The target is a DUF507 family protein from Pseudomonadota bacterium, possibly a single domain of it.

Target sequence: MKFSEDRIRHISHLIFDDLKKKSCIEMTNEAAVLNDIKRMLFNYFKVEDQVDDFVRQKIRSYSRMIAEGSREWDVMYDKLFQEEMTKKGFSS

Starting nanobody, numbered sequentially along the chain: EVQLQESGGGLVQAGGSLRLSCAASGRTDSIYLMGWFRQAPGKEREFVAEIRLSSGSPYYADSVKGRFTISRDNAKNTVYLQMNSLKPEDTAVYYCAAQAEFRRGYQYWGQGTQVTVSS

Folding the sequences together gives this model.
């Protein structure tokens, strides 16, 4: 996961505090809103990790060996990662 | 910026066990993934195992599943490869690798440690 759990919690609090400061929404249950923000962020980064795992395994499955750490590997990875994230509803 | 040092290689009889260690130093807070690769003489370097440092979730090459276990100690910035039921075919130089740039392949590599399995 790109960010640690502690960092995700910190980012969630920054988002929550900014929403309150700007009075953009009414919050009848502030704890539930904060928990929803945390859940959404954890889910997004969990999906990124799942896509990362899938793409790595896909490249390794090709009959032609593509060397880890090569430019060819990085180009293939970026293409497949973007395609897979788009299929899951996350455009970049 | 990241340095990797392998240890624990050596000579072992078929059916035996070894435990490899890889200590990371430098900008270790940027590492997402650590793994093991191996290269036998005259062959291409091949993937063995990897572990995601945030979750501890491991992944293994089919040739080593059930025999090898990758684990981590984040406090020591170290990953381990426990190798059991070793076969002569496991003879190779084993390389530790680290990914520290998201959406890239492994950028950092150790010098390697020799594992020799005699029959």
């Amino acid at each position: 996961m790109k960010f640690s759990e502690d960092r995700i919690r910190h980012i969630s609090h920054l988002i929550f505090d900014d929403l309150k400061k700007k009075s953009c929404i009414e919050m009848t249950n502030e704890a539930a809103v904060l928990n929803d923000i945390k859940r959404m962020l954890f889910n997004y980064f969990k999906v990124e990790d799942q896509v990362d795992d899938f793409v790595r395994q896909k490249i390794r499955s090709y009959s032609r060996m593509i060397a880890e750490g090569s430019r060819e590997w990085d180009v293939m990875y970026d293409k497949l990662f973007q395609e897979e994230m788009t299929k899951k509803g996350f455009s970049s | 910026e990241v340095q990797l040092q392998e240890s624990g290689g050596g000579l072992v009889q078929a059916g035996g066990s070894l435990r490899l260690s890889c200590a990371a130093s430098g900008r270790t807070d940027s590492i997402y993934l650590m793994g093991w690769f191996r290269q036998a003489p005259g062959k291409e370097r091949e993937f063995v195992a990897e572990i995601r440092l945030s979750s501890g979730s491991p992944y293994y090459a089919d040739s080593v599943k059930g025999r090898f276990t990758i684990s981590r100690d984040n406090a020591k910035n170290t990953v381990y490869l426990q190798m059991n039921s070793l076969k002569p075919e496991d003879t190779a130089v084993y390389y530790c690798a680290a990914q520290a740039e998201f959406r890239r392949g492994y950028q950092y590599w150790g010098q390697g440690t020799q594992v020799t399995v005699s029959s």

All structures and outcomes here are computed predictions, not measurements.

Trial 1 swaps in Tyr32Lys, Leu33Ala, Glu101Gly and Arg104Gly. Predicted affinity stands far below that of the working design, which is the starting nanobody. In the starting complex, binder Tyr32 and Leu33 in CDR1 rest against target Lys2 and Arg56. In CDR3, Glu101 has no steady partner, while Arg104 touches target Asp74 and hydrogen-bonds through its backbone to target Arg56. The variant cannot be placed reliably, perhaps because so much side-chain surface goes at once.

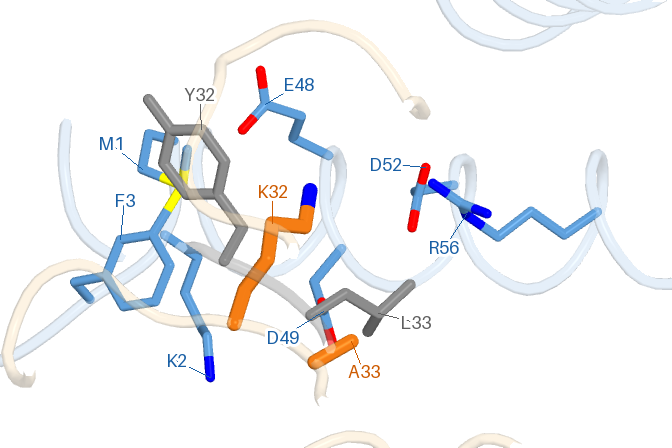
Tyr32Lys and Leu33Ala near target Lys2 and Arg56, with old side chains gray, new ones orange and target residues blue. Each close-up shows one of several predicted models, with close polar atoms joined by dashes; the text goes by what most predictions agree on, which may be fewer bonds.

Trial 2 combines Leu33Trp, Glu50Tyr, Arg104Lys and Gly105Ile. The complex is predicted to form far less readily. Binder Glu50 in CDR2 makes a salt bridge with target Arg60, which a neutral tyrosine cannot keep. Binder Gly105 hydrogen-bonds through its backbone to target Asp74, where a branched side chain may not fit. No dependable binding position emerges.

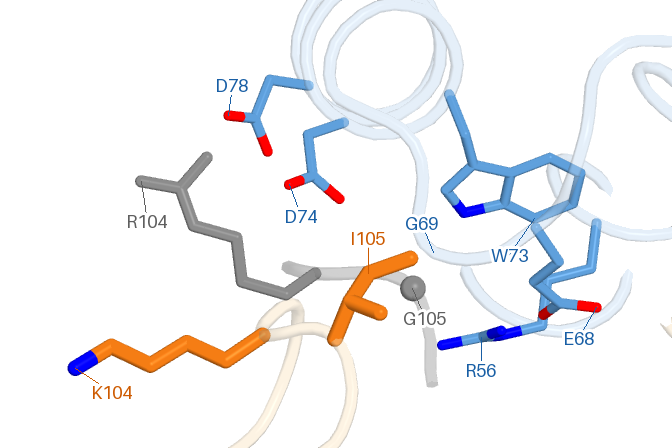
Gly105Ile and Arg104Lys with target Arg56, Glu68 and Asp74.

In trial 3, Tyr32His, Arg52Met, Arg103Gly and Gly105Val leave the nanobody a much weaker predicted binder. Its Arg52 in CDR2 normally forms salt bridges with target Asp49, Asp52 and Asp53, an acidic patch on a helix. Methionine offers length without charge. Glycine also removes the side chain that binder Arg103 lays against target Tyr77 and Phe81. Either loss could contribute to the uncertain placement.

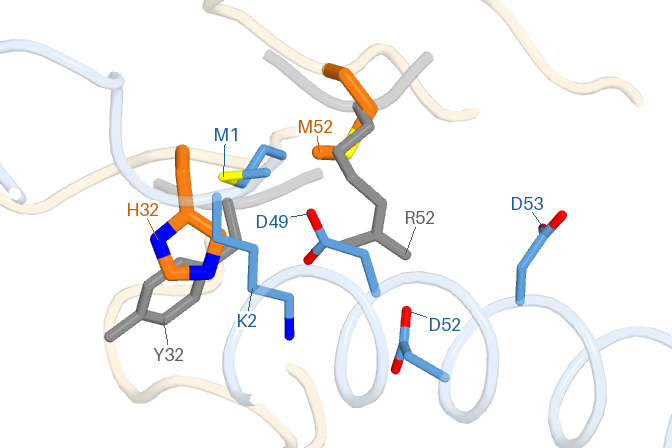
Arg52Met and Tyr32His with target Lys2, Asp49, Asp52 and Asp53.

Trial 4 makes Leu33Pro, Arg52Ile and Arg104Tyr, and modelled affinity falls far below the working design's. The swaps remove positive charge facing the target's acidic patch and Asp74, and proline may distort the strand at the end of CDR1. The new contacts are too uncertain to read.

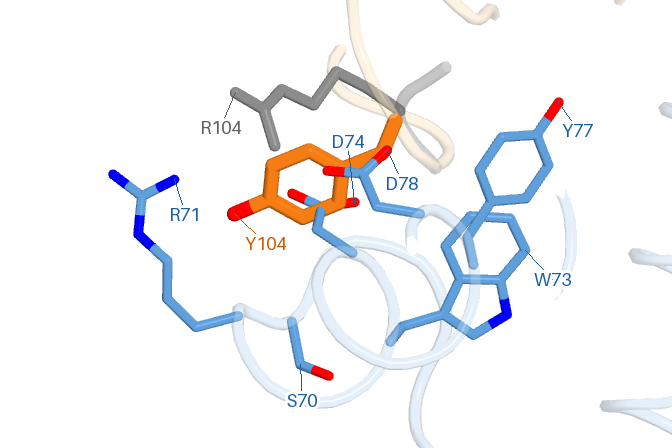
Arg104Tyr, laid onto the working design's pose, with target Trp73, Asp74, Tyr77 and Asp78.

With Glu50Gln, Arg52Tyr and Tyr59Leu in trial 5, the complex is expected to form much less readily. The first two neutralize the binder's salt-bridge partners for target Arg60 and the aspartates, and the third removes the ring lying against target Gln57. The variant finds no settled position, which suggests that polar groups alone may not replace these charges.

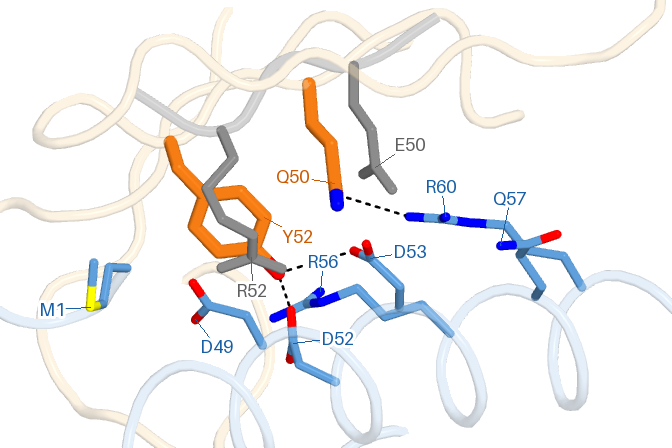
Arg52Tyr and Glu50Gln with target Asp49, Asp52, Asp53 and Arg60.

Trial 6, with Tyr32Phe, Leu33Arg, Phe102Tyr and Gly105Tyr, gives a far weaker binder in the prediction. Binder Phe102, which touches target Glu48 and Phe81, gains only a hydroxyl. The harsher changes put a positive charge beside target Arg56 and a large ring in place of binder Gly105. These are the likelier causes, though no reliable complex is available to check.

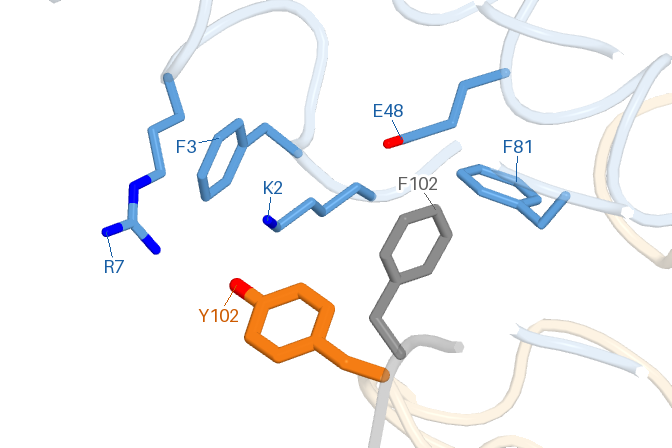
Phe102Tyr with target Glu48 and Phe81.

After Arg103His and Arg104Glu in trial 7, computed affinity stands far below that of the working design. Histidine shortens the side chain reaching target Tyr77 and Phe81, and glutamate brings a negative charge toward target Asp74. Repulsion is a plausible reason that no clear binding mode appears.

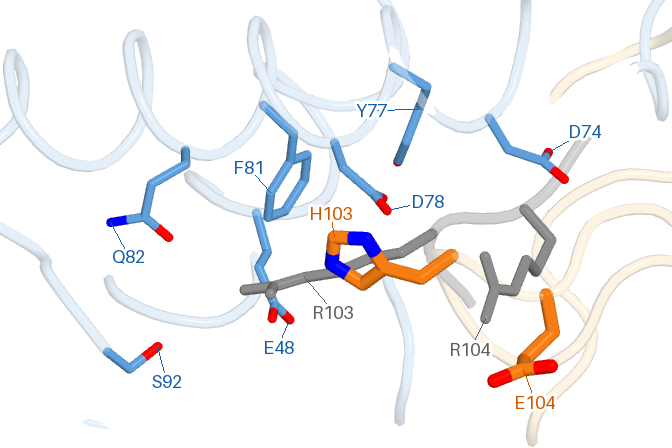
Arg103His and Arg104Glu with target Asp74, Tyr77, Asp78 and Phe81.

Trial 8 introduces Arg52Asp and Ser54Asp, and the complex is predicted to form far less readily. Binder Ser54 originally touches target Met1 and hydrogen-bonds to its backbone. The swaps bring two carboxylates toward the target's acidic patch, probably turning attraction into repulsion, and the nanobody's placement becomes doubtful.

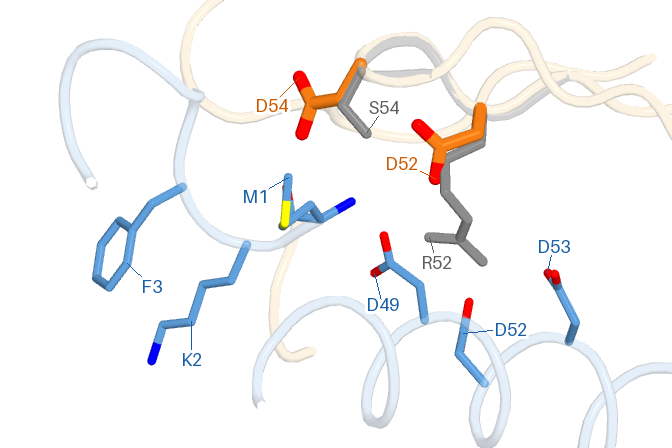
Arg52Asp and Ser54Asp, laid onto the working design's pose, with target Met1, Asp49, Asp52 and Asp53.

In trial 9, Leu33Asp, Tyr59Thr and Gly105Ile make for a much weaker predicted binder, with no trustworthy pose. Aspartate could in principle pair with target Arg56, but it gives up leucine's nonpolar surface. Threonine offers target Gln57 less to rest against, and isoleucine may again crowd CDR3.

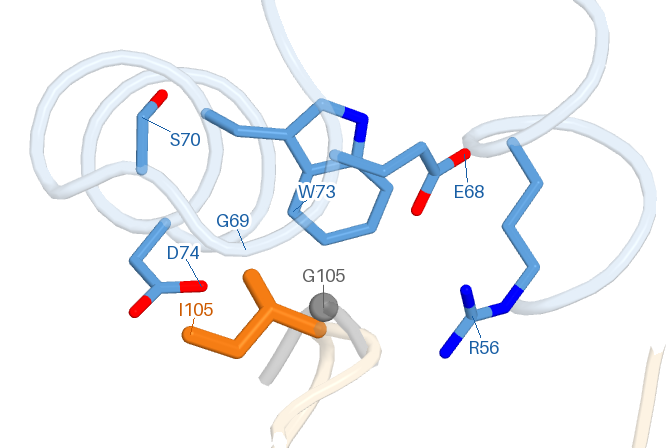
Gly105Ile, laid onto the working design's pose, with target Arg56, Glu68, Trp73 and Asp74.

Trial 10 pairs Arg103Ser with Tyr106Phe. Predicted affinity ends up far below the working design's. Binder Tyr106 lies against target Glu68, in a loop, and phenylalanine preserves its ring. Serine probably cannot reach target Tyr77 and Phe81, making it the stronger suspect, but the complex is too ill-defined to confirm this.

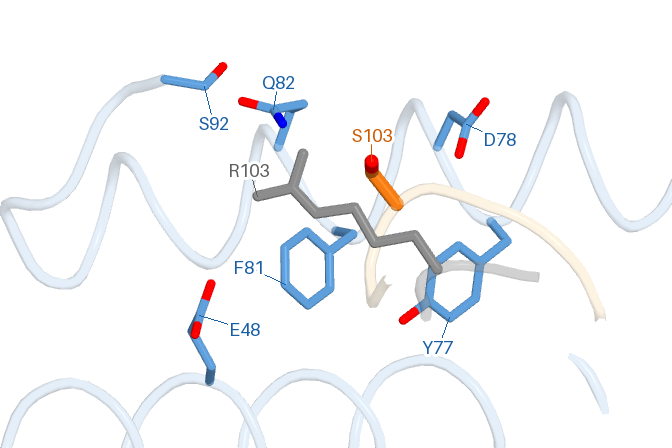
Arg103Ser with target Tyr77 and Phe81.

With Tyr32Asn and Glu101Arg in trial 11, the complex is expected to form about as readily as before. Binder Asn32 trades the contact with target Lys2 for a hydrogen bond to target Asp49. Binder Arg101 makes a salt bridge with that aspartate and a hydrogen bond to target Ser4. As the pose shifts, binder Ser54 moves its hydrogen bond from target Met1 to Asp49, and binder Arg104 gains target Tyr77 and Asp78, but binder Phe102 and Arg103 lose target Phe81. Gains and losses seem to cancel, and neither swap is kept.

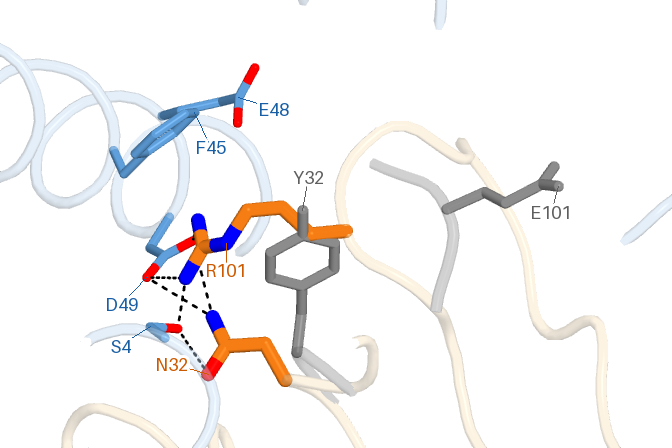
Glu101Arg and Tyr32Asn, with the old binder laid onto the new pose, beside target Ser4, Glu48 and Asp49.

In trial 12, Arg103Lys and Gly105Leu leave a far weaker binder by prediction. Lysine keeps the charge but lacks the flat guanidinium group that suits aromatic neighbors such as target Tyr77 and Phe81. Leucine adds bulk where the binder's backbone meets target Asp74. With no firm pose, the two effects cannot be separated.

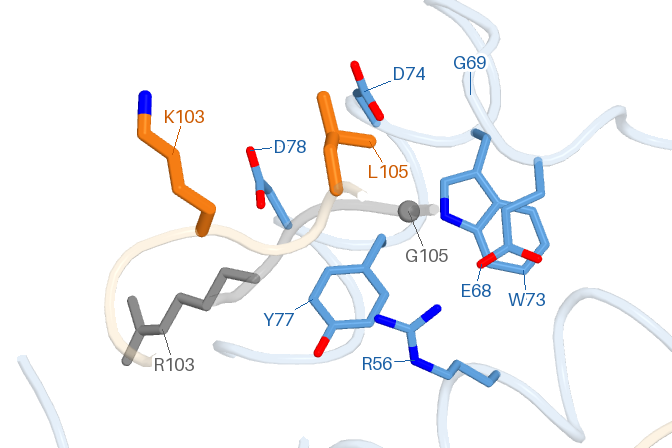
Gly105Leu and Arg103Lys with target Glu68, Trp73, Asp74 and Tyr77.

Trial 13 makes Tyr32Lys, Leu33Gly, Arg52Lys and Arg103Ile. Modelled affinity stands far below that of the working design, and placement is again unreliable. Lysine is less able than arginine to span several target aspartates, so charge alone may not suffice at binder position 52. The side chains meeting target Lys2, Arg56 and Tyr77 change too, so the cause remains open.

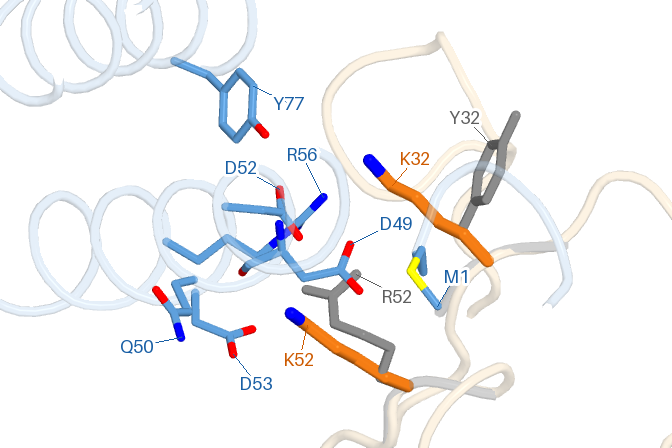
Arg52Lys and Tyr32Lys, laid onto the working design's pose, with target Asp49, Asp52 and Asp53.

With Tyr32Arg and Tyr106Val in trial 14, the complex is predicted to form less readily. Binder Arg32 leaves target Lys2 for a salt bridge with target Asp49, binder Val106 still touches target Glu68, and binder Glu50 gains a salt bridge with target Arg56. However, the hydrogen bonds from binder Ser54 to target Met1 and from binder Gly105 to target Asp74 disappear. The added salt bridges apparently fail to offset these losses and the smaller side chain at 106.

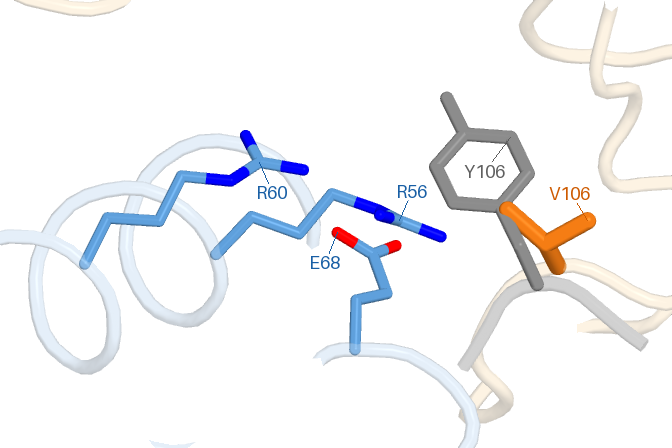
Tyr106Val with target Arg56, Arg60 and Glu68.

In trial 15, Ser54Gly and Gly105Asp give a much weaker predicted binder that has no consistent position on the target. Glycine removes the hydroxyl near target Met1, while aspartate lands near target Glu68 and Asp74, which may repel it.

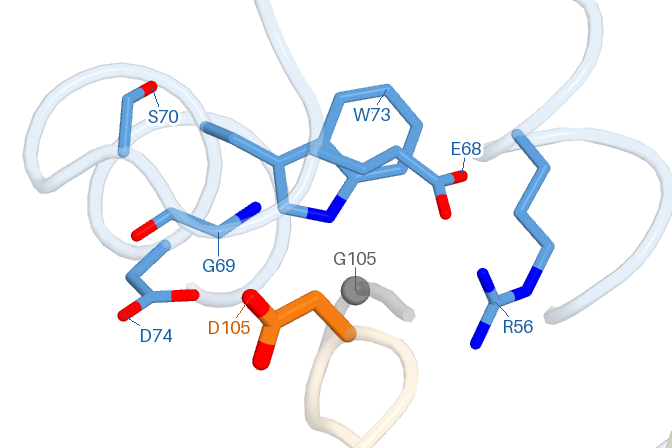
Gly105Asp with target Arg56, Glu68 and Asp74.

Trial 16 tries Ser54Met and Gly105Tyr, and computed affinity lies far below the working design's. Both put large side chains where small residues hydrogen-bond to the target, at its Met1 and Asp74. Crowding could explain why no credible complex results.

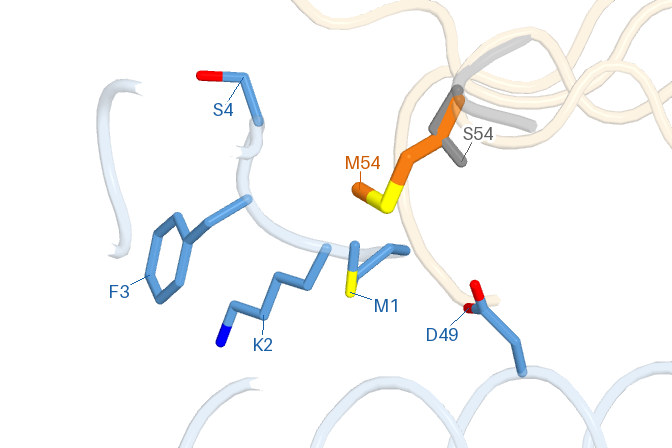
Ser54Met, laid onto the working design's pose, with target Met1, Lys2, Phe3 and Asp49.

With Tyr32Thr, Gly105Ser and Tyr106Phe in trial 17, the complex is expected to form more readily, and this becomes the working design. Binder Thr32 has no steady contact. Binder Ser105 touches target Glu68 in place of the bond to Asp74, and binder Phe106 lies against target Arg56 and Glu68, with a backbone hydrogen bond to the latter. In the shifted pose, binder Glu50 bridges to target Arg56, and binder Arg104 gains a backbone hydrogen bond to target Trp73 and contact with Tyr77. Binder Ser54 lets go of target Met1, and binder Phe102 of target Phe81. Serine may be small enough to fit where larger residues do not, though the credit belongs to the swaps together.

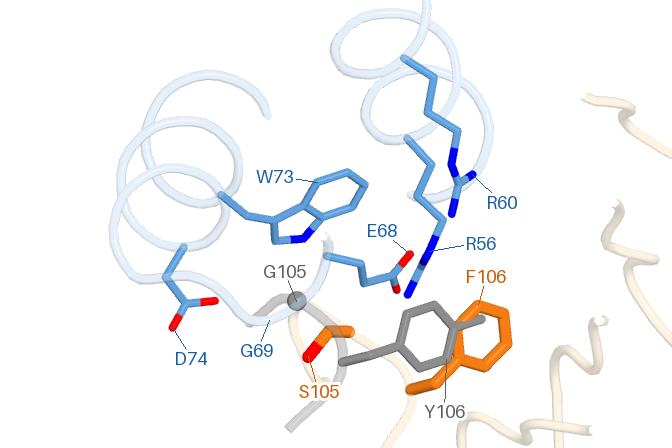
Gly105Ser and Tyr106Phe with target Arg56, Glu68, Trp73 and Asp74.

In trial 18, Tyr59Trp and Glu101Arg leave the nanobody a stronger predicted binder, and both are carried forward. The larger ring of binder Trp59 covers target Asp53 as well as Gln57, and hydrogen-bonds to Gln57. Where glutamate had no partner, binder Arg101 rests on target Phe45 and forms salt bridges with target Glu48 and Asp49. The pose shifts again, bringing binder Thr28 and Leu53 onto target Phe3 and letting binder Gln99 hydrogen-bond to target Arg56. The charge reversal suits this acidic surface, but since it also appears in the level result of trial 11, its benefit may depend on the accompanying swaps.

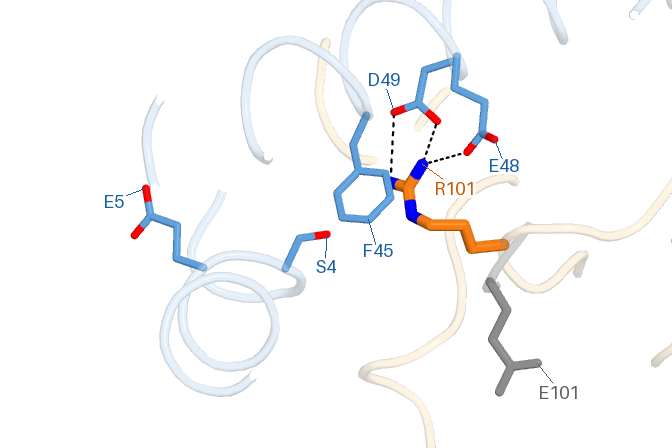
Glu101Arg with target Phe45, Glu48 and Asp49.

Trial 19 adds Ser55Thr, Ser57Asn, Phe102Gly and Gln107Asn. Predicted affinity stands above that of the working design, so all are kept. Binder positions 55, 57 and 107 have no steady target contact before or after. Glycine gives up the contacts that binder Phe102 has by now made with target Phe45 and Glu48, while binder framework residue Asn74 newly touches target Met1. These contacts do not clearly explain the gain.

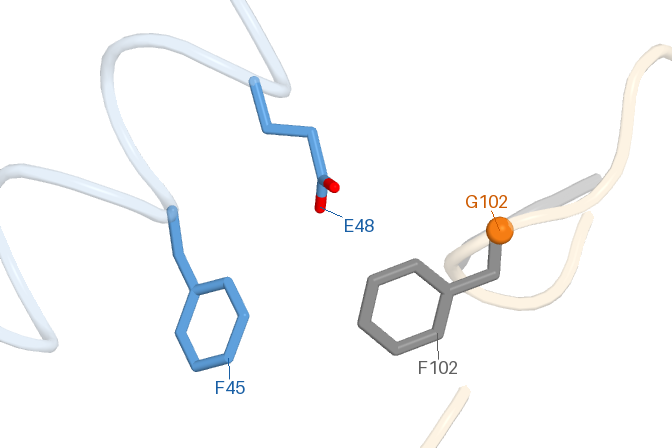
Phe102Gly with target Phe45 and Glu48.

The best design overall comes from trial 19 and carries the swaps of trials 17, 18 and 19. It is predicted to bind far better than the starting nanobody, with moderate confidence in the modelled interface.

Final sequence: EVQLQESGGGLVQAGGSLRLSCAASGRTDSITLMGWFRQAPGKEREFVAEIRLSTGNPWYADSVKGRFTISRDNAKNTVYLQMNSLKPEDTAVYYCAAQARGRRSFNYWGQGTQVTVSS

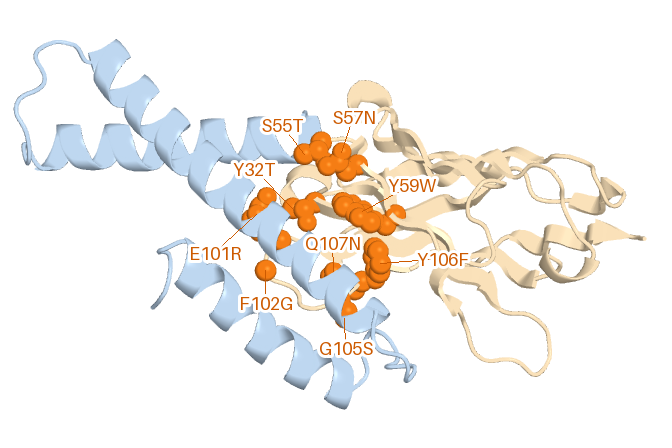
The whole final complex, with the target pale blue, the binder pale orange and side chains that differ from the start as orange spheres.

The predictions favor a binder that matches the target's charges. Arginines at binder 52 and 101 serve target Glu48, Asp49, Asp52 and Asp53, binder Arg104 pairs with target Asp78, and binder Glu50 pairs with target Arg56 and Arg60, despite lying close to target Glu68. Binder Asp29 adds a salt bridge to target Arg7, and binder Ser54 and Gln99 supply hydrogen bonds to the central helix.

Around these, the models favor nonpolar and aromatic surfaces: binder Leu33 and Phe106 against target Arg56, binder Phe47 against target Arg60, binder Trp59 over target Asp53 and Gln57, and binder Leu53 on target Phe3. Binder position 105 appears to need a small, uncharged residue, while 32 and 102 can do without their rings.

The predictions argue against bulk at binder 105, new negative charge facing the acidic surfaces, and replacing binder Leu33, Glu50, Arg52 or Arg104. Every variant lacking binder Arg103 also fares poorly, although it has no steady contact in the final complex. All these swaps come in combinations, so the evidence against any single one is indirect.